# Shaping a nanobody against ribonuclease VapC

An arginine with a long, positively charged side chain sits in a loop near the C-terminus of our target, ribonuclease VapC from Haemophilus influenzae. That loop and neighboring helices form the site the nanobody covers. All structures and binding outcomes here come from computation, and none has been checked by experiment.

Target sequence: MLKYMLDTNIVIYVIKRRPLEILSRFNQNAGKMCVSSITVAELYYGAEKSEYPERNIAVIEDFLSRLTILDYQPKHAAHFGNIKAELSKQGKLIGENDIHIAAHARSEGLILVSNNLREFERVIALRTENWV

Starting nanobody: QVQLVESGGGLVQPGGSLRLSCAASRSLSDFVVMGWYRQAPGKERESVASHFDGGSTKYADSVKGRFTISRDNAKNTVYLQMNSLKPEDTAVYYCTTLDLVTLKSSWGQGTQVTVSS

Computed backbone of the complex, before any changes:
Amino acid sequence: MLKYMLDTNIVIYVIKRRPLEILSRFNQNAGKMCVSSITVAELYYGAEKSEYPERNIAVIEDFLSRLTILDYQPKHAAHFGNIKAELSKQGKLIGENDIHIAAHARSEGLILVSNNLREFERVIALRTENWV
Amino acid sequence: QVQLVESGGGLVQPGGSLRLSCAASRSLSDFVVMGWYRQAPGKERESVASHFDGGSTKYADSVKGRFTISRDNAKNTVYLQMNSLKPEDTAVYYCTTLDLVTLKSSWGQGTQVTVSS
């Protein structure tokens, strides 16, 4: 049923810019999209530090109400260790939360949707798409 | 558990083409993903291309439009077609796969590609 995991950047982009083509893709893929609980944590942090925390939390919660949120579990952490070690051997570490999200998507067999695929191109065996 | 043997490397002039082959000791249908890595002298290794069992592919930005990964299930072989080669493509190229349940990787011995005039 689930096919796509959205990264934090694409979620923020969609919330802020409301691009019609991406919103159309969201509607076409209803029930097939999820986010990691790691992304949810990042979104709440961004809202809490913003000028209007209560307003931004409400926006985030409304957006998230239409998505499945996947809990981060030990099997995802195993993929995290594997990915982080490999990226370290490549000398190309990326942000810690991006590694967690990549690990979550890869371990679940999901396609990671992002508007910044450069961060994830070095993650072996990760399917990715840019919807922007 | 799987043996991977690369071939097809060599010396080529800038703008030239090469096709790398990776022969697998088992059916390619056993693998979710097959890929190519490369490592240049004094550089970190990098993923170049991946081919997933559903037919989708992924490429490093530096090779998009120039390299094509494909597979031939009848020959248990994965290919990397490299066109418009540049000196910065010079590296040892490795065929790889990763078991996504056990997290064990398999690598070939590598084949040298050298792009120079």

Numbering runs sequentially along each chain rather than by an antibody scheme. The arginine is target R127. Every change is made in the binder, and each trial is compared with the working design, the best so far.

## Trial 1

Problem: Label the F31H, K58Q variant as a predicted gain, loss or neutral for binding.

Solution: A large predicted gain. In CDR2, K58 rests against target E121 and hydrogen-bonds to the backbone of V123 and L126. Q58 instead bonds to the backbone of target L126 and T128 and lies against R127. Position 31, in CDR1, has no steady contact either way.

The binder also repositions. Its framework E44 gains salt bridges to target K92 and R122, while its R45 loses one to target E86. Glutamine's amide plausibly suits the exposed backbone, but neither change is tested alone. Both enter the working design.

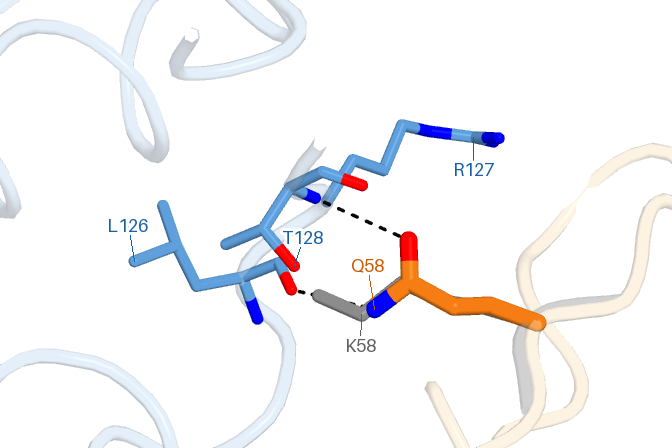
K58Q near target L126, R127 and T128, with the old binder laid onto the new pose; close-ups show old side chains gray, new ones orange and target residues blue. Each close-up shows one of several predicted models, with close polar atoms joined by dashes; some don't hold up in repeat predictions, and the text doesn't count them.

## Trial 2

Problem: Is the L98T, L103F variant predicted to be a stronger binder or a weaker one?

Solution: A much weaker one, with no reliable placement on the target. Both leucines belong to CDR3: L98 nestles against target R106, I124 and A125, and L103 against A78, H79 and N82. Threonine may cover too little surface, or phenylalanine may be too bulky. Neither is kept.

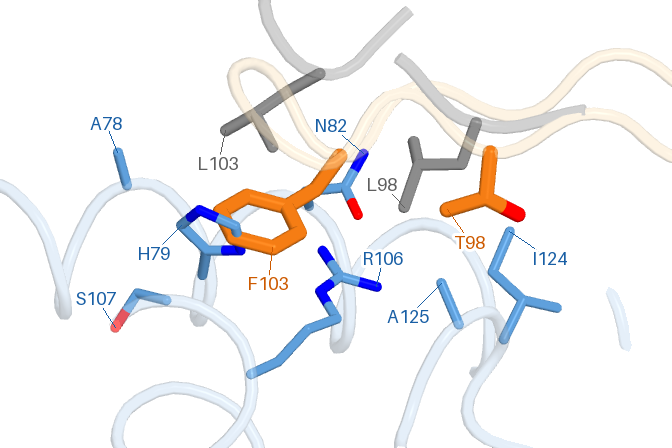
L98T and L103F laid onto the earlier pose, near target A78, H79, N82, R106, I124 and A125.

## Trial 3

Problem: Is S105G predicted to strengthen or weaken binding?

Solution: Neither; predicted binding stays about the same. S105, in CDR3, only grazes target E86 and I124, and glycine makes no steady contact. Binder L98 also slips off target R106 and A125. The serine seems to contribute little here, but it stays.

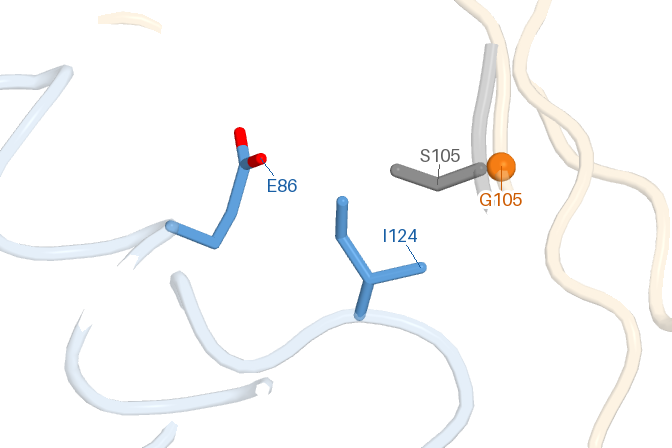
S105G beside target E86 and I124.

## Trial 4

Problem: Is predicted binding lower or higher after G54D?

Solution: Higher. G54, in CDR2, has no steady contact, whereas D54 forms a salt bridge with target R127, which already pairs with binder D53. Added negative charge beside the arginine is the likely reason. G54D joins the working design.

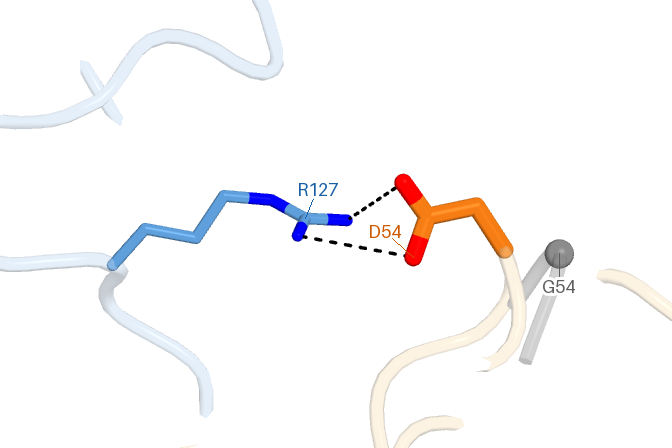
G54D beside target R127.

## Trial 5

Problem: Do V33R and D54E together give a predicted gain, a loss or neither?

Solution: A large predicted loss, without a dependable bound structure. V33, in CDR1, sits against target A125, where a long, charged arginine may not fit. E54 keeps the charge that pairs with target R127 but lengthens the side chain. The effects cannot be separated, and both changes are dropped.

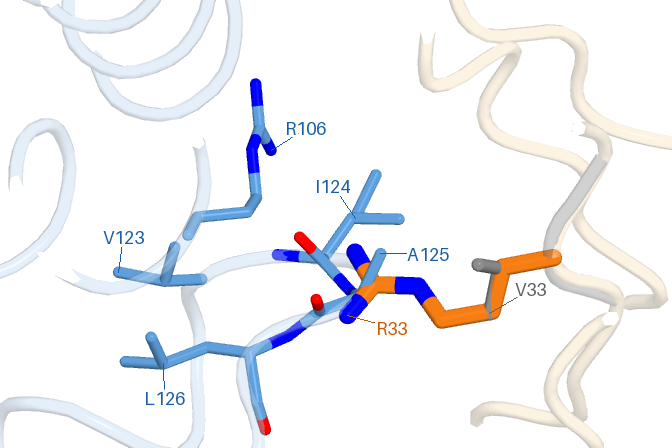
V33R laid onto the earlier pose, near target R106, V123, I124, A125 and L126.

## Trial 6

Problem: Should we expect the D53T, L100F variant to bind more strongly or more weakly?

Solution: Neither; it is predicted to bind equivalently. T53 gives up the salt bridge from D53 to target R127. In CDR3, L100 touches target R106, and the larger F100 also reaches H79 and A125. Binder S105 gains hydrogen bonds to target N82 and E86, while some packing elsewhere disappears. Gains and losses may cancel, and the working design stands.

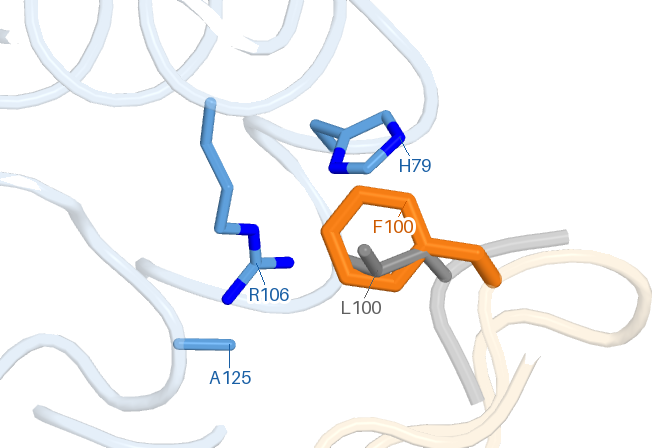
L100F near target H79, R106 and A125.

## Trial 7

Problem: Does the prediction have S105D strengthening or weakening binding?

Solution: Weakening it, greatly. Serine brushes target E86, so aspartate puts one negative charge next to another. Binder W107 also loses its hydrogen bond to E86. Since glycine is tolerated here, repulsion is a likelier cause than losing serine's hydroxyl. S105 stays.

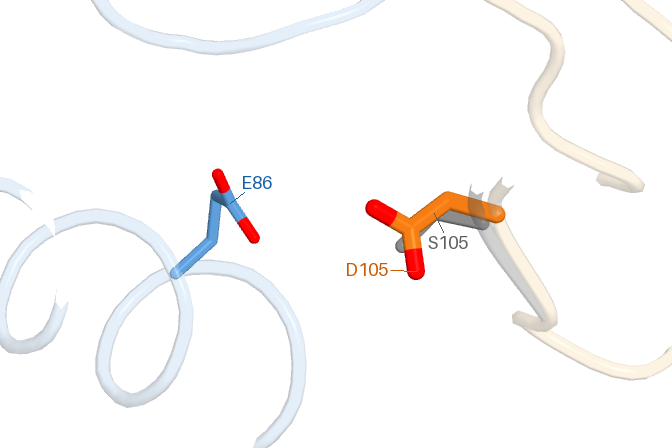
S105D beside target E86.

## Trial 8

Problem: After F52W and L103A, is computed binding lower or higher?

Solution: Neither; essentially the same. In CDR2, W52 covers target A125, L126 and R127, just as F52 does. A103 keeps leucine's contact with target A78 and H79 and its backbone bond to N82, but no longer packs against N82. Binder D53 and Q58 lose polar contacts with the target loop, while L100 and S105 gain some with the helix. The pair is tolerated but not adopted.

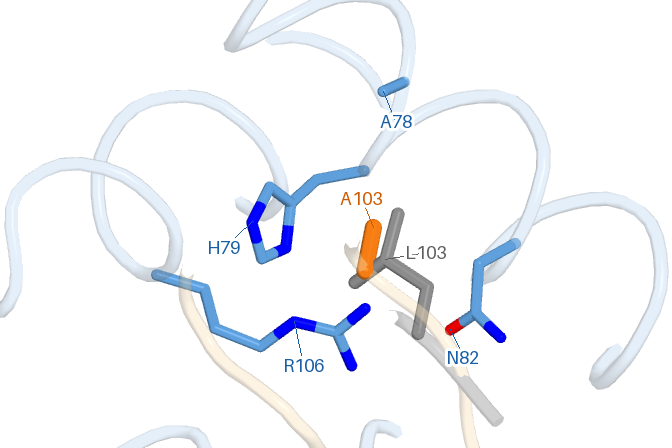
L103A near target A78, H79, N82 and R106.

## Trial 9

Problem: Classify D54R as a predicted gain, loss or neutral change.

Solution: A large predicted loss. The salt bridge from D54 to target R127 disappears, and R54 finds no steady partner. A positive side chain is probably unwelcome so near the target's arginine. D54 stays.

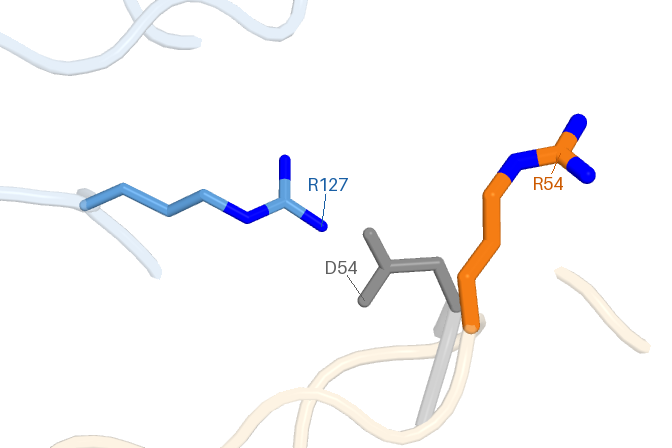
D54R beside target R127.

## Trial 10

Problem: Which better describes the modelled F52M variant, a stronger binder or a weaker one?

Solution: A far weaker one. Methionine still touches target A125 and R127 but loses phenylalanine's contact with L126. The binder moves: its E44 loses the salt bridges to target K92 and R122, and its R45 approaches the like-charged target K89. A flat ring may brace this loop better than a flexible chain does. F52 stays.

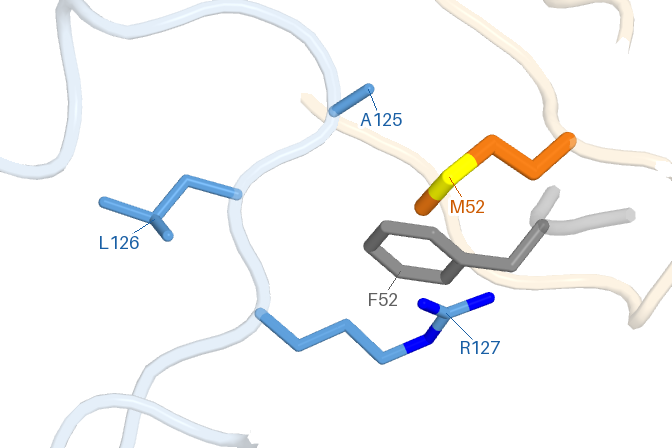
F52M against target A125, L126 and R127.

## Trial 11

Problem: Are F52W and L103Y together predicted to strengthen or weaken binding?

Solution: To weaken it sharply, leaving no trustworthy pose. This variant differs from the tolerated one in trial 8 only by tyrosine replacing alanine at 103. That suggests a large ring fits poorly against target A78, H79 and N82, consistent with trial 2. Both changes are discarded.

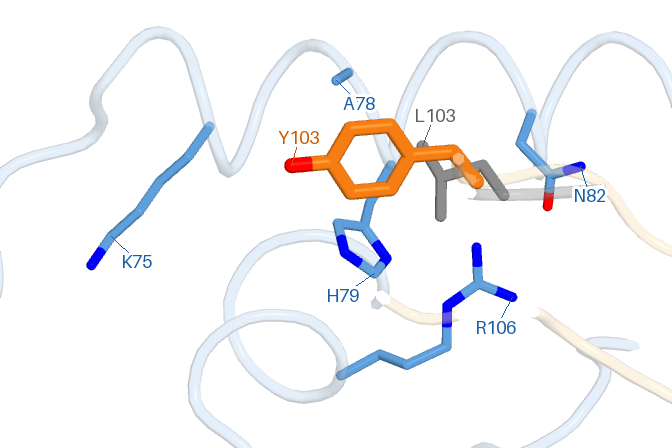
L103Y near target K75, A78, H79, N82 and R106.

## Trial 12

Problem: Is expected binding lower or higher after F52E and T96S?

Solution: Much lower, and the binder cannot be placed with confidence. Glutamate might seem a partner for target R127, but it removes the ring that also covers A125 and L126. T96, in CDR3, only skims target I124. Position 52 is therefore the likelier cause, though it is not isolated. Neither change is kept.

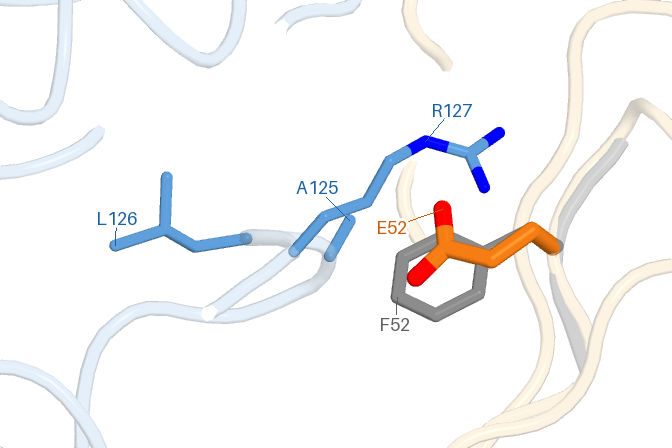
F52E laid onto the earlier pose, near target A125, L126 and R127.

## Trial 13

Problem: Label the L103Q, K104R variant as a predicted gain, loss or neutral.

Solution: A predicted gain. Q103 preserves leucine's packing against target A78, H79 and N82 and its backbone bond to N82, and adds a hydrogen bond to H79. Position 104 has no steady contact before or after. Elsewhere, binder Y37, L100 and S105 gain hydrogen bonds to target E121, H79 and N82, respectively, while W107 stops packing against target E86.

A slender side chain with a polar tip appears to suit this partly polar helix face, although R104 could contribute indirectly. Both changes enter the working design.

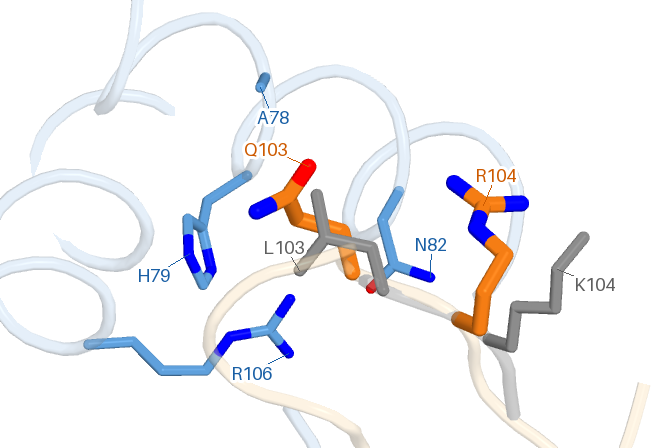
L103Q and K104R near target A78, H79, N82 and R106.

## Trial 14

Problem: Is the F52R variant expected to be a stronger binder or a weaker one?

Solution: A much weaker one, with no credible bound arrangement. Arginine removes the ring lying across target A125, L126 and R127 and would bring positive charge toward R127. Either could explain the result. F52 stays.

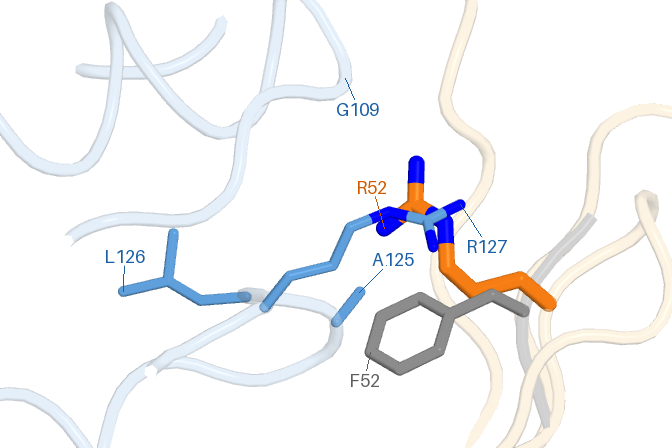
F52R laid onto the earlier pose, near target G109, A125, L126 and R127.

## Trial 15

Problem: Are F52D and L100T predicted to strengthen or weaken binding?

Solution: To weaken it greatly; the placement becomes uncertain. Short, charged aspartate is unlikely to cover the target loop as F52 does. L100 bonds to target H79 through its backbone, which threonine could in principle also do. Suspicion falls on position 52, without proof, and both changes are dropped.

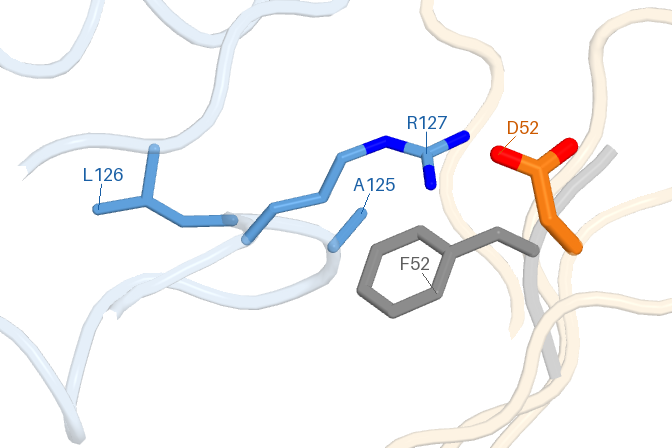
F52D laid onto the earlier pose, near target A125, L126 and R127.

## Trial 16

Problem: Does L98F leave predicted binding lower or higher?

Solution: Lower. Phenylalanine keeps leucine's contacts with target R106, I124 and A125 and extends to N82. However, binder Y37 and L100 lose their hydrogen bonds to target E121 and H79, and Q103 leaves target A78. The extra bulk may displace neighboring contacts. L98 stays.

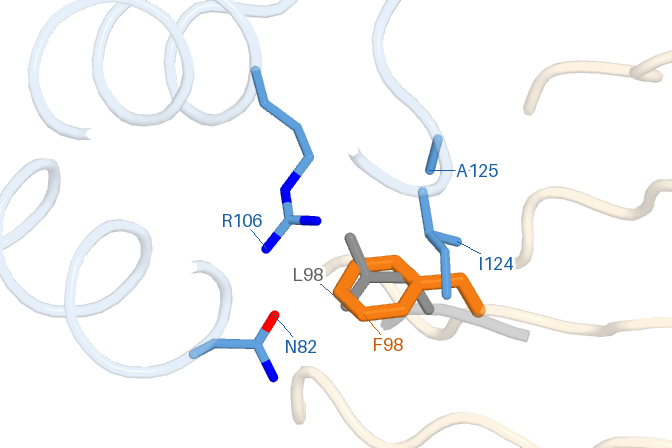
L98F among target N82, R106, I124 and A125.

## Trial 17

Problem: Is the F52M, L100V variant a predicted gain, a loss or neutral?

Solution: A large predicted loss, with no convincing pose. F52M alone is already costly in trial 10, probably through poorer coverage of the target loop. This trial therefore says little about valine at 100, where leucine's backbone bonds to target H79. Neither change is kept.

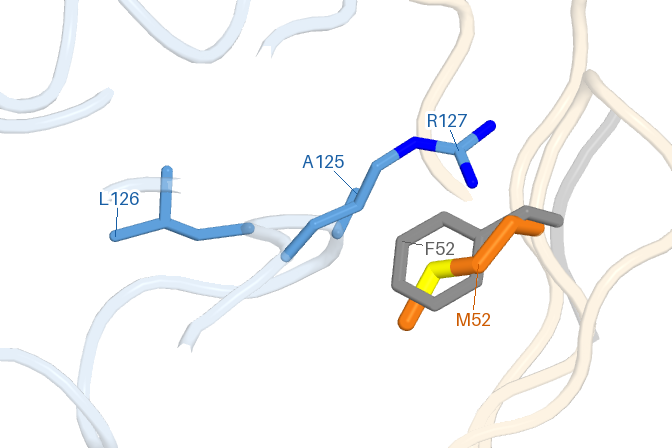
F52M laid onto the earlier pose, near target A125, L126 and R127.

## Trial 18

Problem: With S56Y and L98Y, is the binder predicted to be stronger or weaker?

Solution: Far weaker. In CDR2, S56 hardly reaches target R127, whereas Y56 lies against I111 and R127 and hydrogen-bonds to E129 and the T128 backbone. Y98 retains leucine's packing and adds hydrogen bonds to target N82 and R106. Yet binder Y37 and L100 lose the same bonds as in trial 16, and E44 loses its salt bridge to target R122. A ring at 98 may again crowd the interface, though the contacts do not fully explain so large a drop. Both changes are discarded.

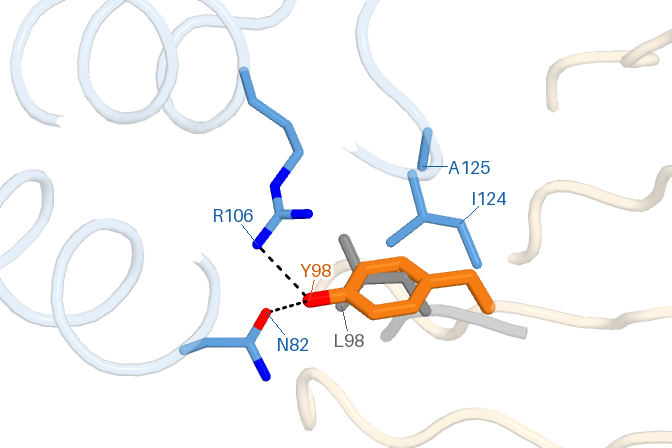
L98Y among target N82, R106, I124 and A125.

## The resulting design

The best design overall comes from trial 13 and carries F31H, G54D, K58Q, L103Q and K104R. Its interface is confidently modelled, and its predicted binding is far better than that of the starting nanobody.

Final nanobody: QVQLVESGGGLVQPGGSLRLSCAASRSLSDHVVMGWYRQAPGKERESVASHFDDGSTQYADSVKGRFTISRDNAKNTVYLQMNSLKPEDTAVYYCTTLDLVTQRSSWGQGTQVTVSS

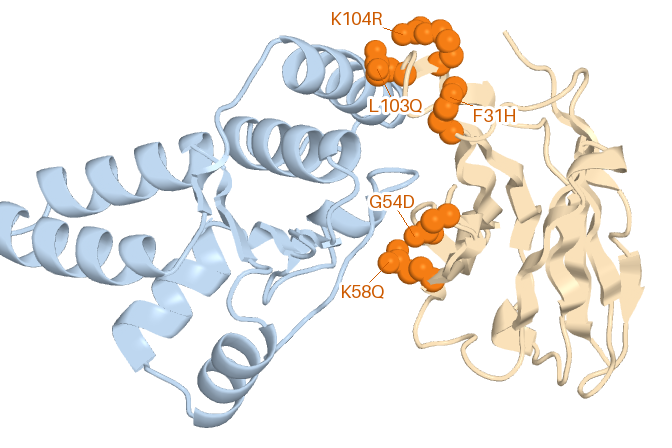
The whole final complex, with the target pale blue, the binder pale orange and side chains that differ from the start as orange spheres.

## What this target wants

Along the target loop from A125 to T128, the predictions favor an aromatic ring at binder position 52, with phenylalanine retained and tryptophan tolerated in one pairing. They favor aspartate at 54, alongside D53, facing target R127. Glutamine at 58 bonds to the loop's backbone, and the small V33 rests on target A125.

Toward the target's helices, they favor moderate size: leucine at binder 98, glutamine at 103 and a small, uncharged residue at 105. The gains involving Q58 and Q103 each come with a second change, so their individual credit remains an inference. The framework completes the interface, with E44 pairing with target K92 and R122, and Y37 and W107 resting on target I124.

The predictions disfavor methionine or charged residues at binder 52, arginine at 54, aspartate at 105 and aromatic rings at 98. Paired changes also cast doubt on rings at 103 and arginine at 33. A larger side chain that adds contacts is not favored for that alone, so check what the rest of the interface gives up.